# Reshaping a nanobody against a Trp-rich protein

The surface covered by this nanobody ran across several strands and loops to a short helix. It offered a cluster of acidic side chains, a hydrophobic patch and, on the helix, an arginine beside an aspartate. It belonged to our target, a TIGR02450 family Trp-rich protein from Alteromonadales.

Target sequence: MNKLNPKKLLNSKWTAVPAINKEKHFIIIEVEYDEDSNVIACVTEAIISKSQYPISWRDLKNAQNWLQGWK

Starting nanobody (VHH): QVQLVESGGSLVQPGGSLRLSCAASGRTRSILAIGWFRQAPGKEREFVAAIESVRGTTNYADSAKGRFTLSRDNTKNTVYLQMNSLKPDDTAVYYCAALVDGYNVVDQEEYYYWGQGTQVTVSS

Computed backbone of the complex, before any changes:
Amino acid sequence: MNKLNPKKLLNSKWTAVPAINKEKHFIIIEVEYDEDSNVIACVTEAIISKSQYPISWRDLKNAQNWLQGWK
Amino acid sequence: QVQLVESGGSLVQPGGSLRLSCAASGRTRSILAIGWFRQAPGKEREFVAAIESVRGTTNYADSAKGRFTLSRDNTKNTVYLQMNSLKPDDTAVYYCAALVDGYNVVDQEEYYYWGQGTQVTVSS
């Protein structure tokens, strides 16, 4: 499991494994929290295409699908 | 923040058809899935159908398979539920909901935002 602090999601860099739509490198461009500090929006952007996707931030904990940083 | 508004609920005869709409506004790009749930009087709310935002993957409850079809119009941020061959057992308030964090599109507890519902009544 990747160890991550949900308060530090914004601008974090990630590598998808396997690539999503032939793209590997992503950055978190939007995060929203509710009054209890739950994440209620998490949007990632593919670096090359600039395509934007919602994700469940908890997916980033899965090291079989995500590596921290641009690898 | 996301707002959801359902419309299209009506009184129809058995065998009839309706199309429900779920219009989303606000931070719609954060939505992972739109799901439809229904609650009949005296019953627990149950899953009907869901469509995932990125791939468009659909999931249907067994009671809906073959009769109900999801579609979407991304230019209007609207998801449609086409309901055919309606039966009295389909009478319920239909709710749309948005999943913004989570995995299980059939689990109502995973949905954060909810519309106020639209009444569908199937009666002779």
């Amino acid at each position: 499991m990747n160890k991550l602090n949900p308060k530090k999601l914004l601008n974090s860099k990630w590598t998808a494994v396997p690539a999503i739509n032939k793209e590997k490198h992503f950055i978190i461009i939007e995060v929203e929290y509710d009054e209890d500090s739950n994440v209620i929006a998490c949007v990632t952007e593919a670096i090359i295409s600039k395509s934007q996707y919602p994700i469940s931030w908890r997916d980033l904990k899965n090291a079989q699908n995500w590596l921290q940083g641009w690898k | 923040q996301v707002q959801l508004v359902e419309s299209g609920g009506s009184l129809v005869q058995p065998g009839g058809s309706l199309r429900l709409s779920c219009a989303a506004s606000g931070r719609t790009r954060s939505i992972l899935a739109i799901g439809w749930f229904r609650q009949a009087p005296g019953k627990e709310r149950e899953f009907v159908a869901a469509i995932e935002s990125v791939r468009g993957t659909t999931n249907y409850a067994d009671s809906a398979k073959g009769r109900f079809t999801l579609s979407r119009d991304n230019t209007k941020n609207t998801v449609y539920l086409q309901m055919n061959s309606l039966k009295p057992d389909d009478t319920a308030v239909y709710y749309c909901a948005a999943l913004v964090d989570g995995y299980n599109v059939v689990d109502q507890e995973e949905y954060y935002y909810w519309g106020q519902g639209t009444q569908v009544t199937v009666s002779s």

Every structure and binding effect here was predicted by computation, not measured. Numbering is sequential along each chain, not by an antibody scheme.

At the start, the binder's CDR1 arginines faced the target's E30 and E32, CDR1 and CDR2 met at its P54, and CDR3 stretched from its D34 and I40 to the helix. Each variant was made from, and compared with, the best design so far, which we'll call the template.

## Y to N at position 112

We begin in CDR3, where Y to N at position 112 gave a much poorer predicted binder. The tyrosine had hydrogen-bonded to target D34 and rested against I40. The variant could not be placed reliably on the target, perhaps because asparagine was too short for both jobs.

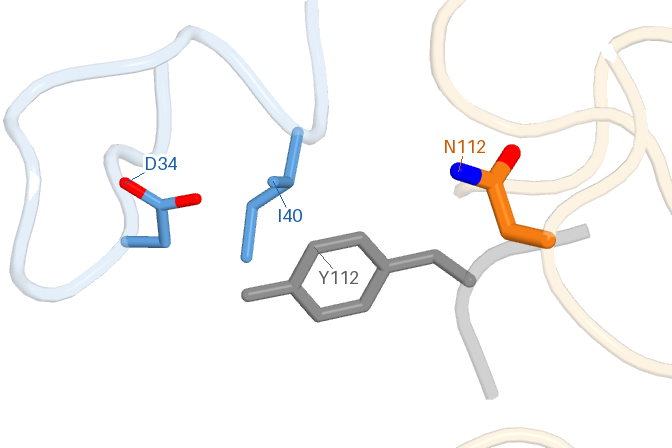
Y to N at position 112 near target D34 and I40, with the old side chain gray, the new one orange and target residues blue. The close-ups each come from a single predicted structure, whose polar contacts are dashed; only those that persist from model to model count as bonds in the text.

## D to E at position 101 and Y to D at position 112

With D to E at position 101 and Y to D at position 112, predicted binding was far weaker. Binder D101 had engaged target S56 and R58, but now no dependable arrangement emerged. An aspartate at 112 might have repelled target D34, though neither substitution was tested alone.

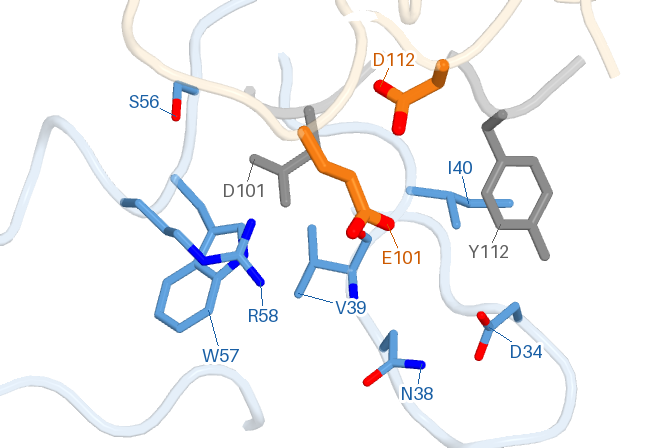
D to E at position 101 and Y to D at position 112, with target D34, I40, S56 and R58.

## Y to F at position 103 and V to T at position 105

Together, Y to F at position 103 and V to T at position 105 were predicted to boost binding, and both entered the template. Phenylalanine gave up the tyrosine's hydrogen bonds to target R58 and D59, but still lay against both and also touched S56. Position 105 made no lasting contact before or after. The hydroxyl thus seemed dispensable, although the gain could only be credited to the pair.

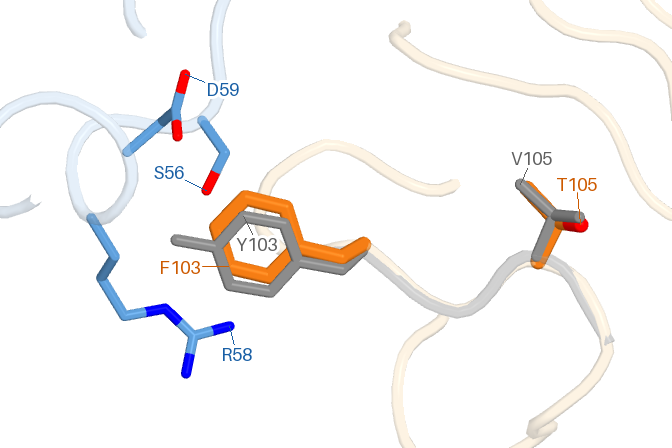
Y to F at position 103 and V to T at position 105, with target S56, R58 and D59.

## R to Y at position 29

In CDR1, R to Y at position 29 made a poorer predicted binder. Tyrosine stayed against target V43, but the salt bridge to E30 became a hydrogen bond, and the bond to Q52 disappeared. This acidic edge probably preferred a positive charge.

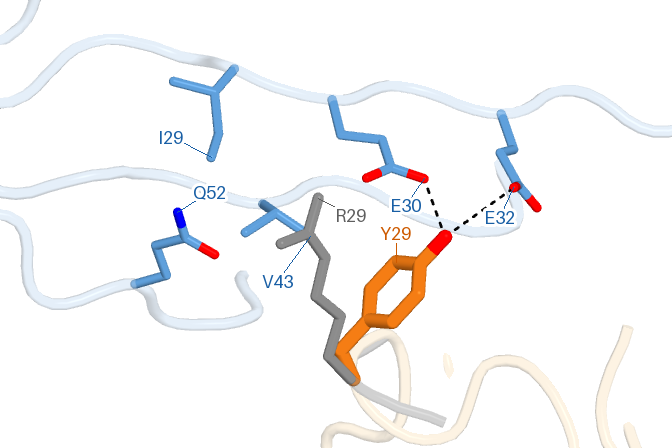
R to Y at position 29, with target E30, V43 and Q52.

## V to I at position 54

V to I at position 54, in CDR2, was predicted to diminish binding sharply. Valine had nestled against target Y53 and P54, whereas the variant's placement was uncertain. Even one extra methylene may have been too much for that spot.

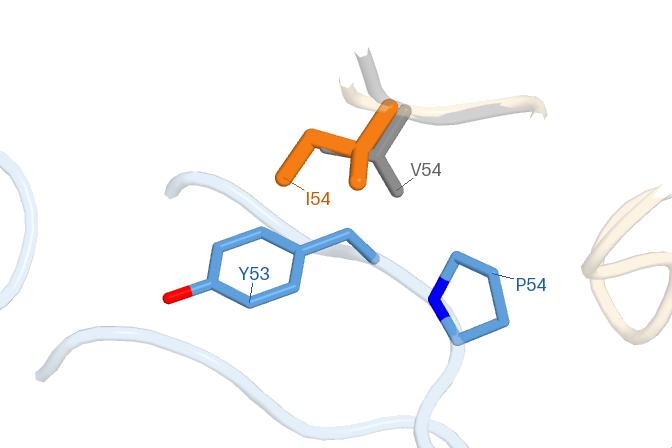
V to I at position 54, overlaid on the template's pose beside target Y53 and P54.

## Y to L at position 113

The variant with Y to L at position 113 was expected to be a much weaker binder. This CDR3 tyrosine had only grazed target I40, and leucine made no consistent contact. So small a difference did not explain the loss; the ring may have supported the loop itself.

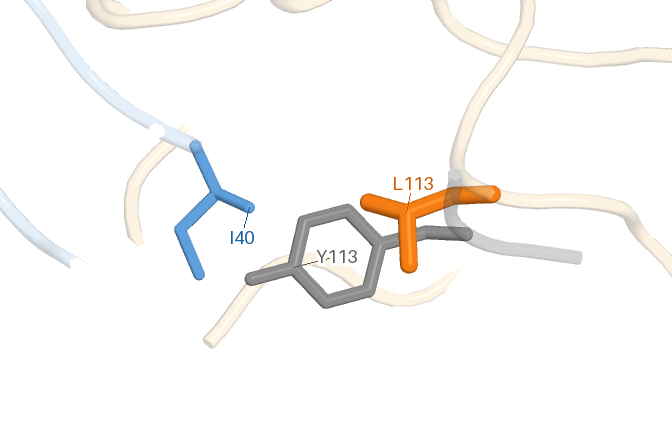
Y to L at position 113, with target I40.

## S to G at position 30

S to G at position 30 produced a better predicted binder, which became the template. Serine had sat against target A41, while glycine only brushed A41, V43 and P54. Removing the side chain may have eased crowding or let CDR1 bend more comfortably.

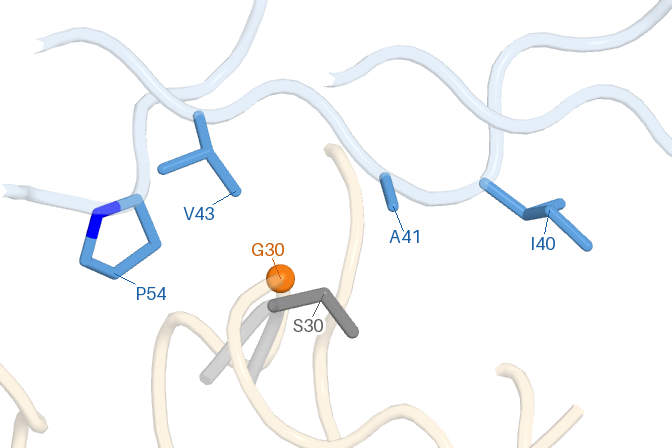
S to G at position 30, with target A41, V43 and P54.

## Y to S at position 112

After Y to S at position 112, predicted binding was much weaker. The tyrosine had contacted target D34 and I40, and without it no convincing complex formed. Serine kept a hydroxyl, suggesting that the ring's reach and hydrophobic face mattered.

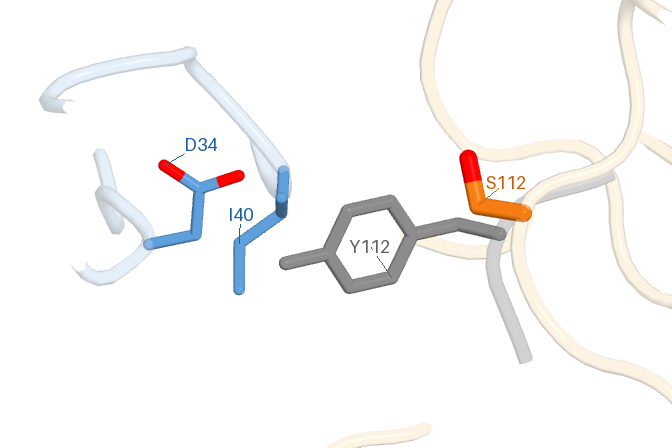
Y to S at position 112, with target D34 and I40.

## D to S at position 101

D to S at position 101 left predicted binding about the same, so the template kept aspartate. Serine held target S56 through a backbone hydrogen bond but lost the salt bridge to R58. Binder E110 picked up that arginine, which may have compensated.

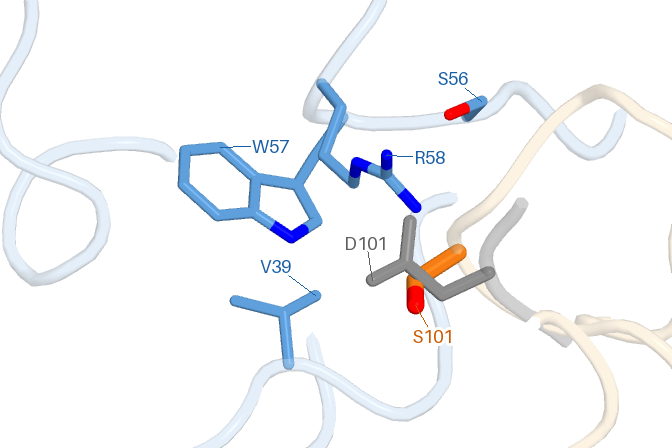
D to S at position 101, with target S56, W57 and R58.

## S to V at position 53

Over in CDR2, S to V at position 53 made little difference to predicted binding and was not kept. Serine had only skimmed target P54, and valine found no stable partner.

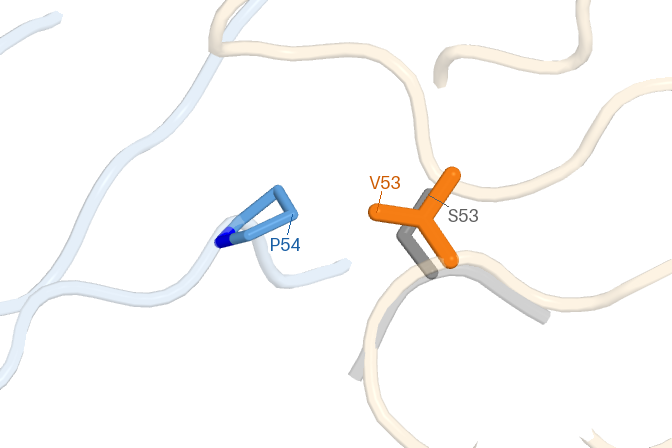
S to V at position 53, with target P54.

## S to R at position 53

S to R at position 53 gave a comparable predicted binder, leaving the template unchanged. Arginine touched target P54 as lightly as serine had. Tolerance of such different side chains suggested a position on the rim of the interface.

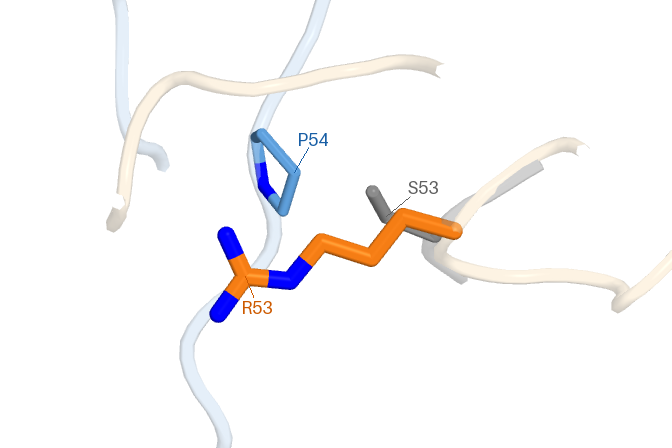
S to R at position 53, with target P54.

## L to R at position 99

With L to R at position 99, the nanobody was expected to be a stronger binder, and it became the template. Neither side chain made sustained contact with the target, although binder D101 now leaned against target R58. The benefit may have come indirectly, through the shape of CDR3.

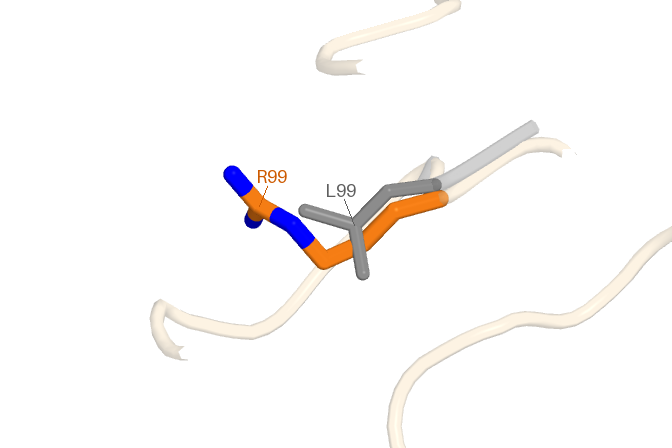
L to R at position 99, with no target residue near enough to draw.

## L to Y at position 32

L to Y at position 32 was predicted to diminish binding greatly. This CDR1 leucine had fitted against target P54, I55 and S56, whereas tyrosine made only glancing contact with the first two. Binder Q1 also lost its backbone hydrogen bond to target E32. The larger, flat ring probably could not settle into the same space.

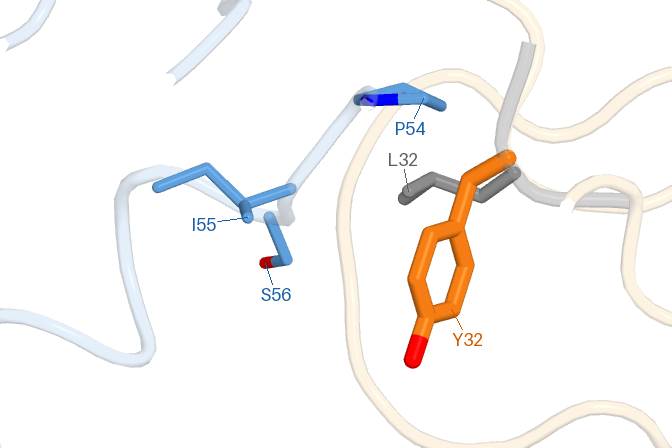
L to Y at position 32, with target P54, I55 and S56.

## F to R at position 103

Predicted binding held roughly level with F to R at position 103, and phenylalanine stayed. Arginine formed a salt bridge with target D59 but gave up packing against R58, apparently an even trade.

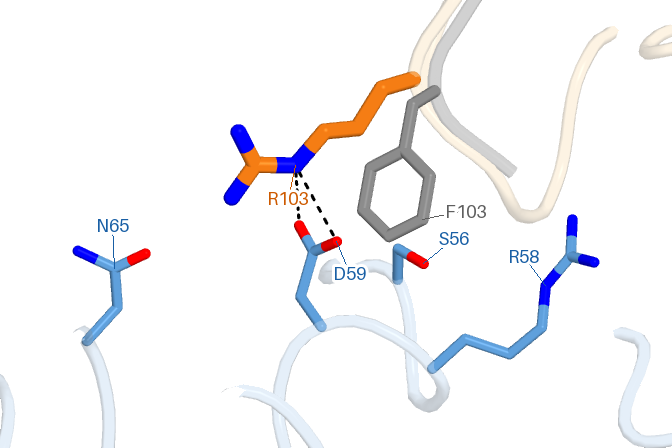
F to R at position 103, with target S56, R58 and D59.

## G to A at position 102

G to A at position 102 yielded a far poorer predicted binder. Glycine's backbone hydrogen bond to target S56 vanished, and neighbouring binder F103 came away from target R58. The added methyl group probably crowded the loop or changed its backbone shape.

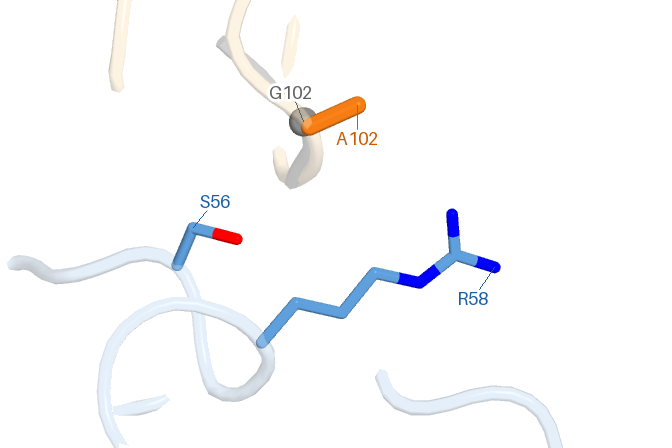
G to A at position 102, with target S56 and R58.

## L to S at position 32

L to S at position 32 made predicted binding much weaker. Serine still met target I55 and S56, but the nanobody shifted. Binder positions 32 and 54 both lost target P54, and binder E52 came close to the like-charged target D59. Taken with the tyrosine result, this suggested a need for leucine's size and hydrophobic shape.

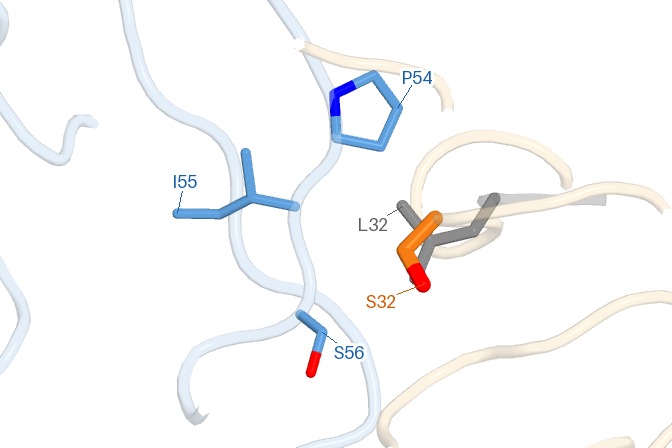
L to S at position 32, with target P54, I55 and S56.

## V to T at position 100

The variant carrying V to T at position 100 was expected to be a weaker binder. Valine had pressed against target I40; threonine instead hydrogen-bonded to its backbone and touched A41. Among other rearrangements, binder R27 lost its salt bridge to target E32, and binder Y112 its hydrogen bond to target D34. The new polar contacts apparently did not repay these losses.

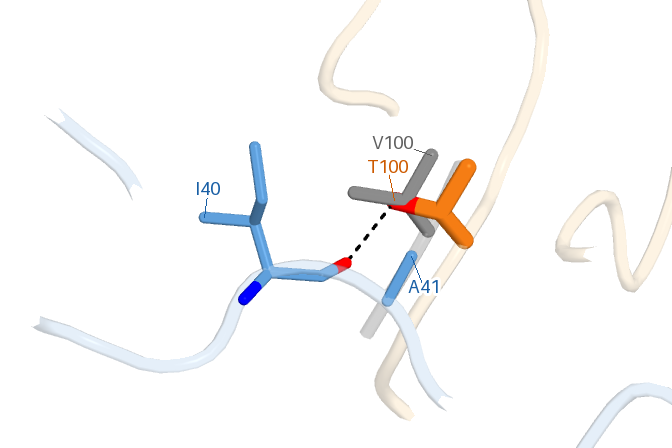
V to T at position 100, with target I40 and A41.

## G to N at position 30

G to N at position 30 gave a much poorer predicted binder. Where glycine had made only light contact, asparagine hydrogen-bonded to the backbone of target I40 and rested on A41. Yet binder F103 lost target R58 and D59, suggesting that bulk here disturbed the fit elsewhere.

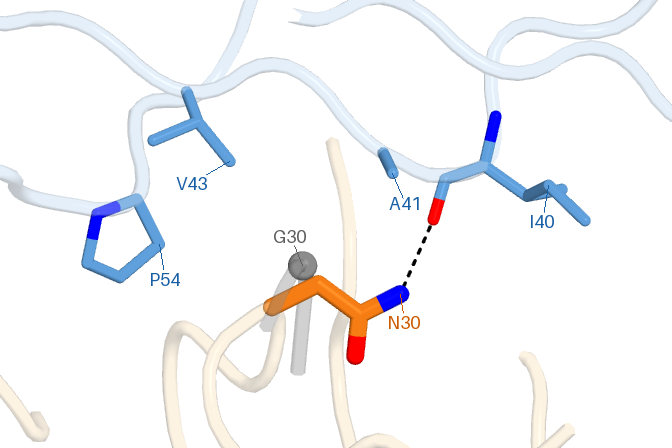
G to N at position 30, with target I40, A41, V43 and P54.

## G to R at position 30

With G to R at position 30, predicted binding was far weaker. No trustworthy placement was found, plausibly because a long, charged side chain had no room beside target A41, V43 and P54.

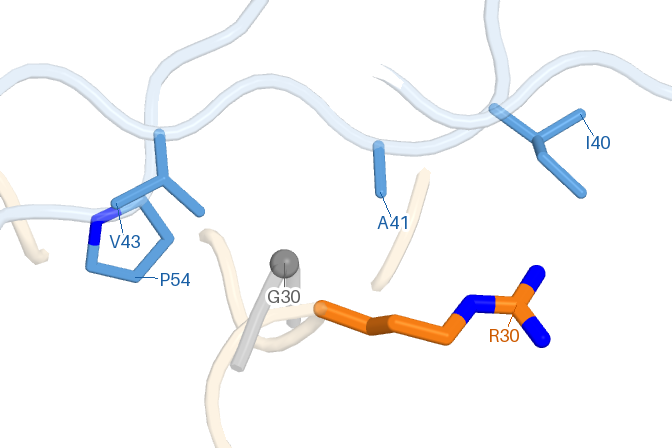
G to R at position 30, with target I40, A41, V43 and P54.

## The substitutions carried forward

The best design combined S to G at position 30, L to R at position 99, Y to F at position 103 and V to T at position 105. It was a far better predicted binder than the start, with a confidently modelled interface.

Final sequence: QVQLVESGGSLVQPGGSLRLSCAASGRTRGILAIGWFRQAPGKEREFVAAIESVRGTTNYADSAKGRFTLSRDNTKNTVYLQMNSLKPDDTAVYYCAARVDGFNTVDQEEYYYWGQGTQVTVSS

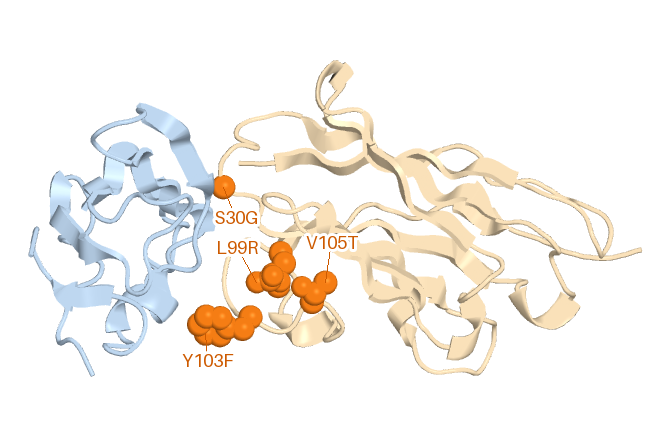
The whole final complex, with the target pale blue, the binder pale orange and side chains that differ from the start as orange spheres.

So what did this target want? The predictions favored closely fitting hydrophobic side chains: binder L32 and V54 around target P54, and binder V100 on target I40. They favored tyrosine at 112, spanning target D34 and I40, and also at 113. Charge was best matched by binder R27 and R29 facing the target's glutamates, with binder D101 or E110 meeting target R58.

The predictions also favored glycine at binder positions 30 and 102 and arginine at 99, while 103 accepted phenylalanine or arginine and 53 was permissive. They argued against adding bulk at 30, 54 or 102, resizing 32, making 100 polar, removing the charge at 29, or giving up the rings at 112 and 113.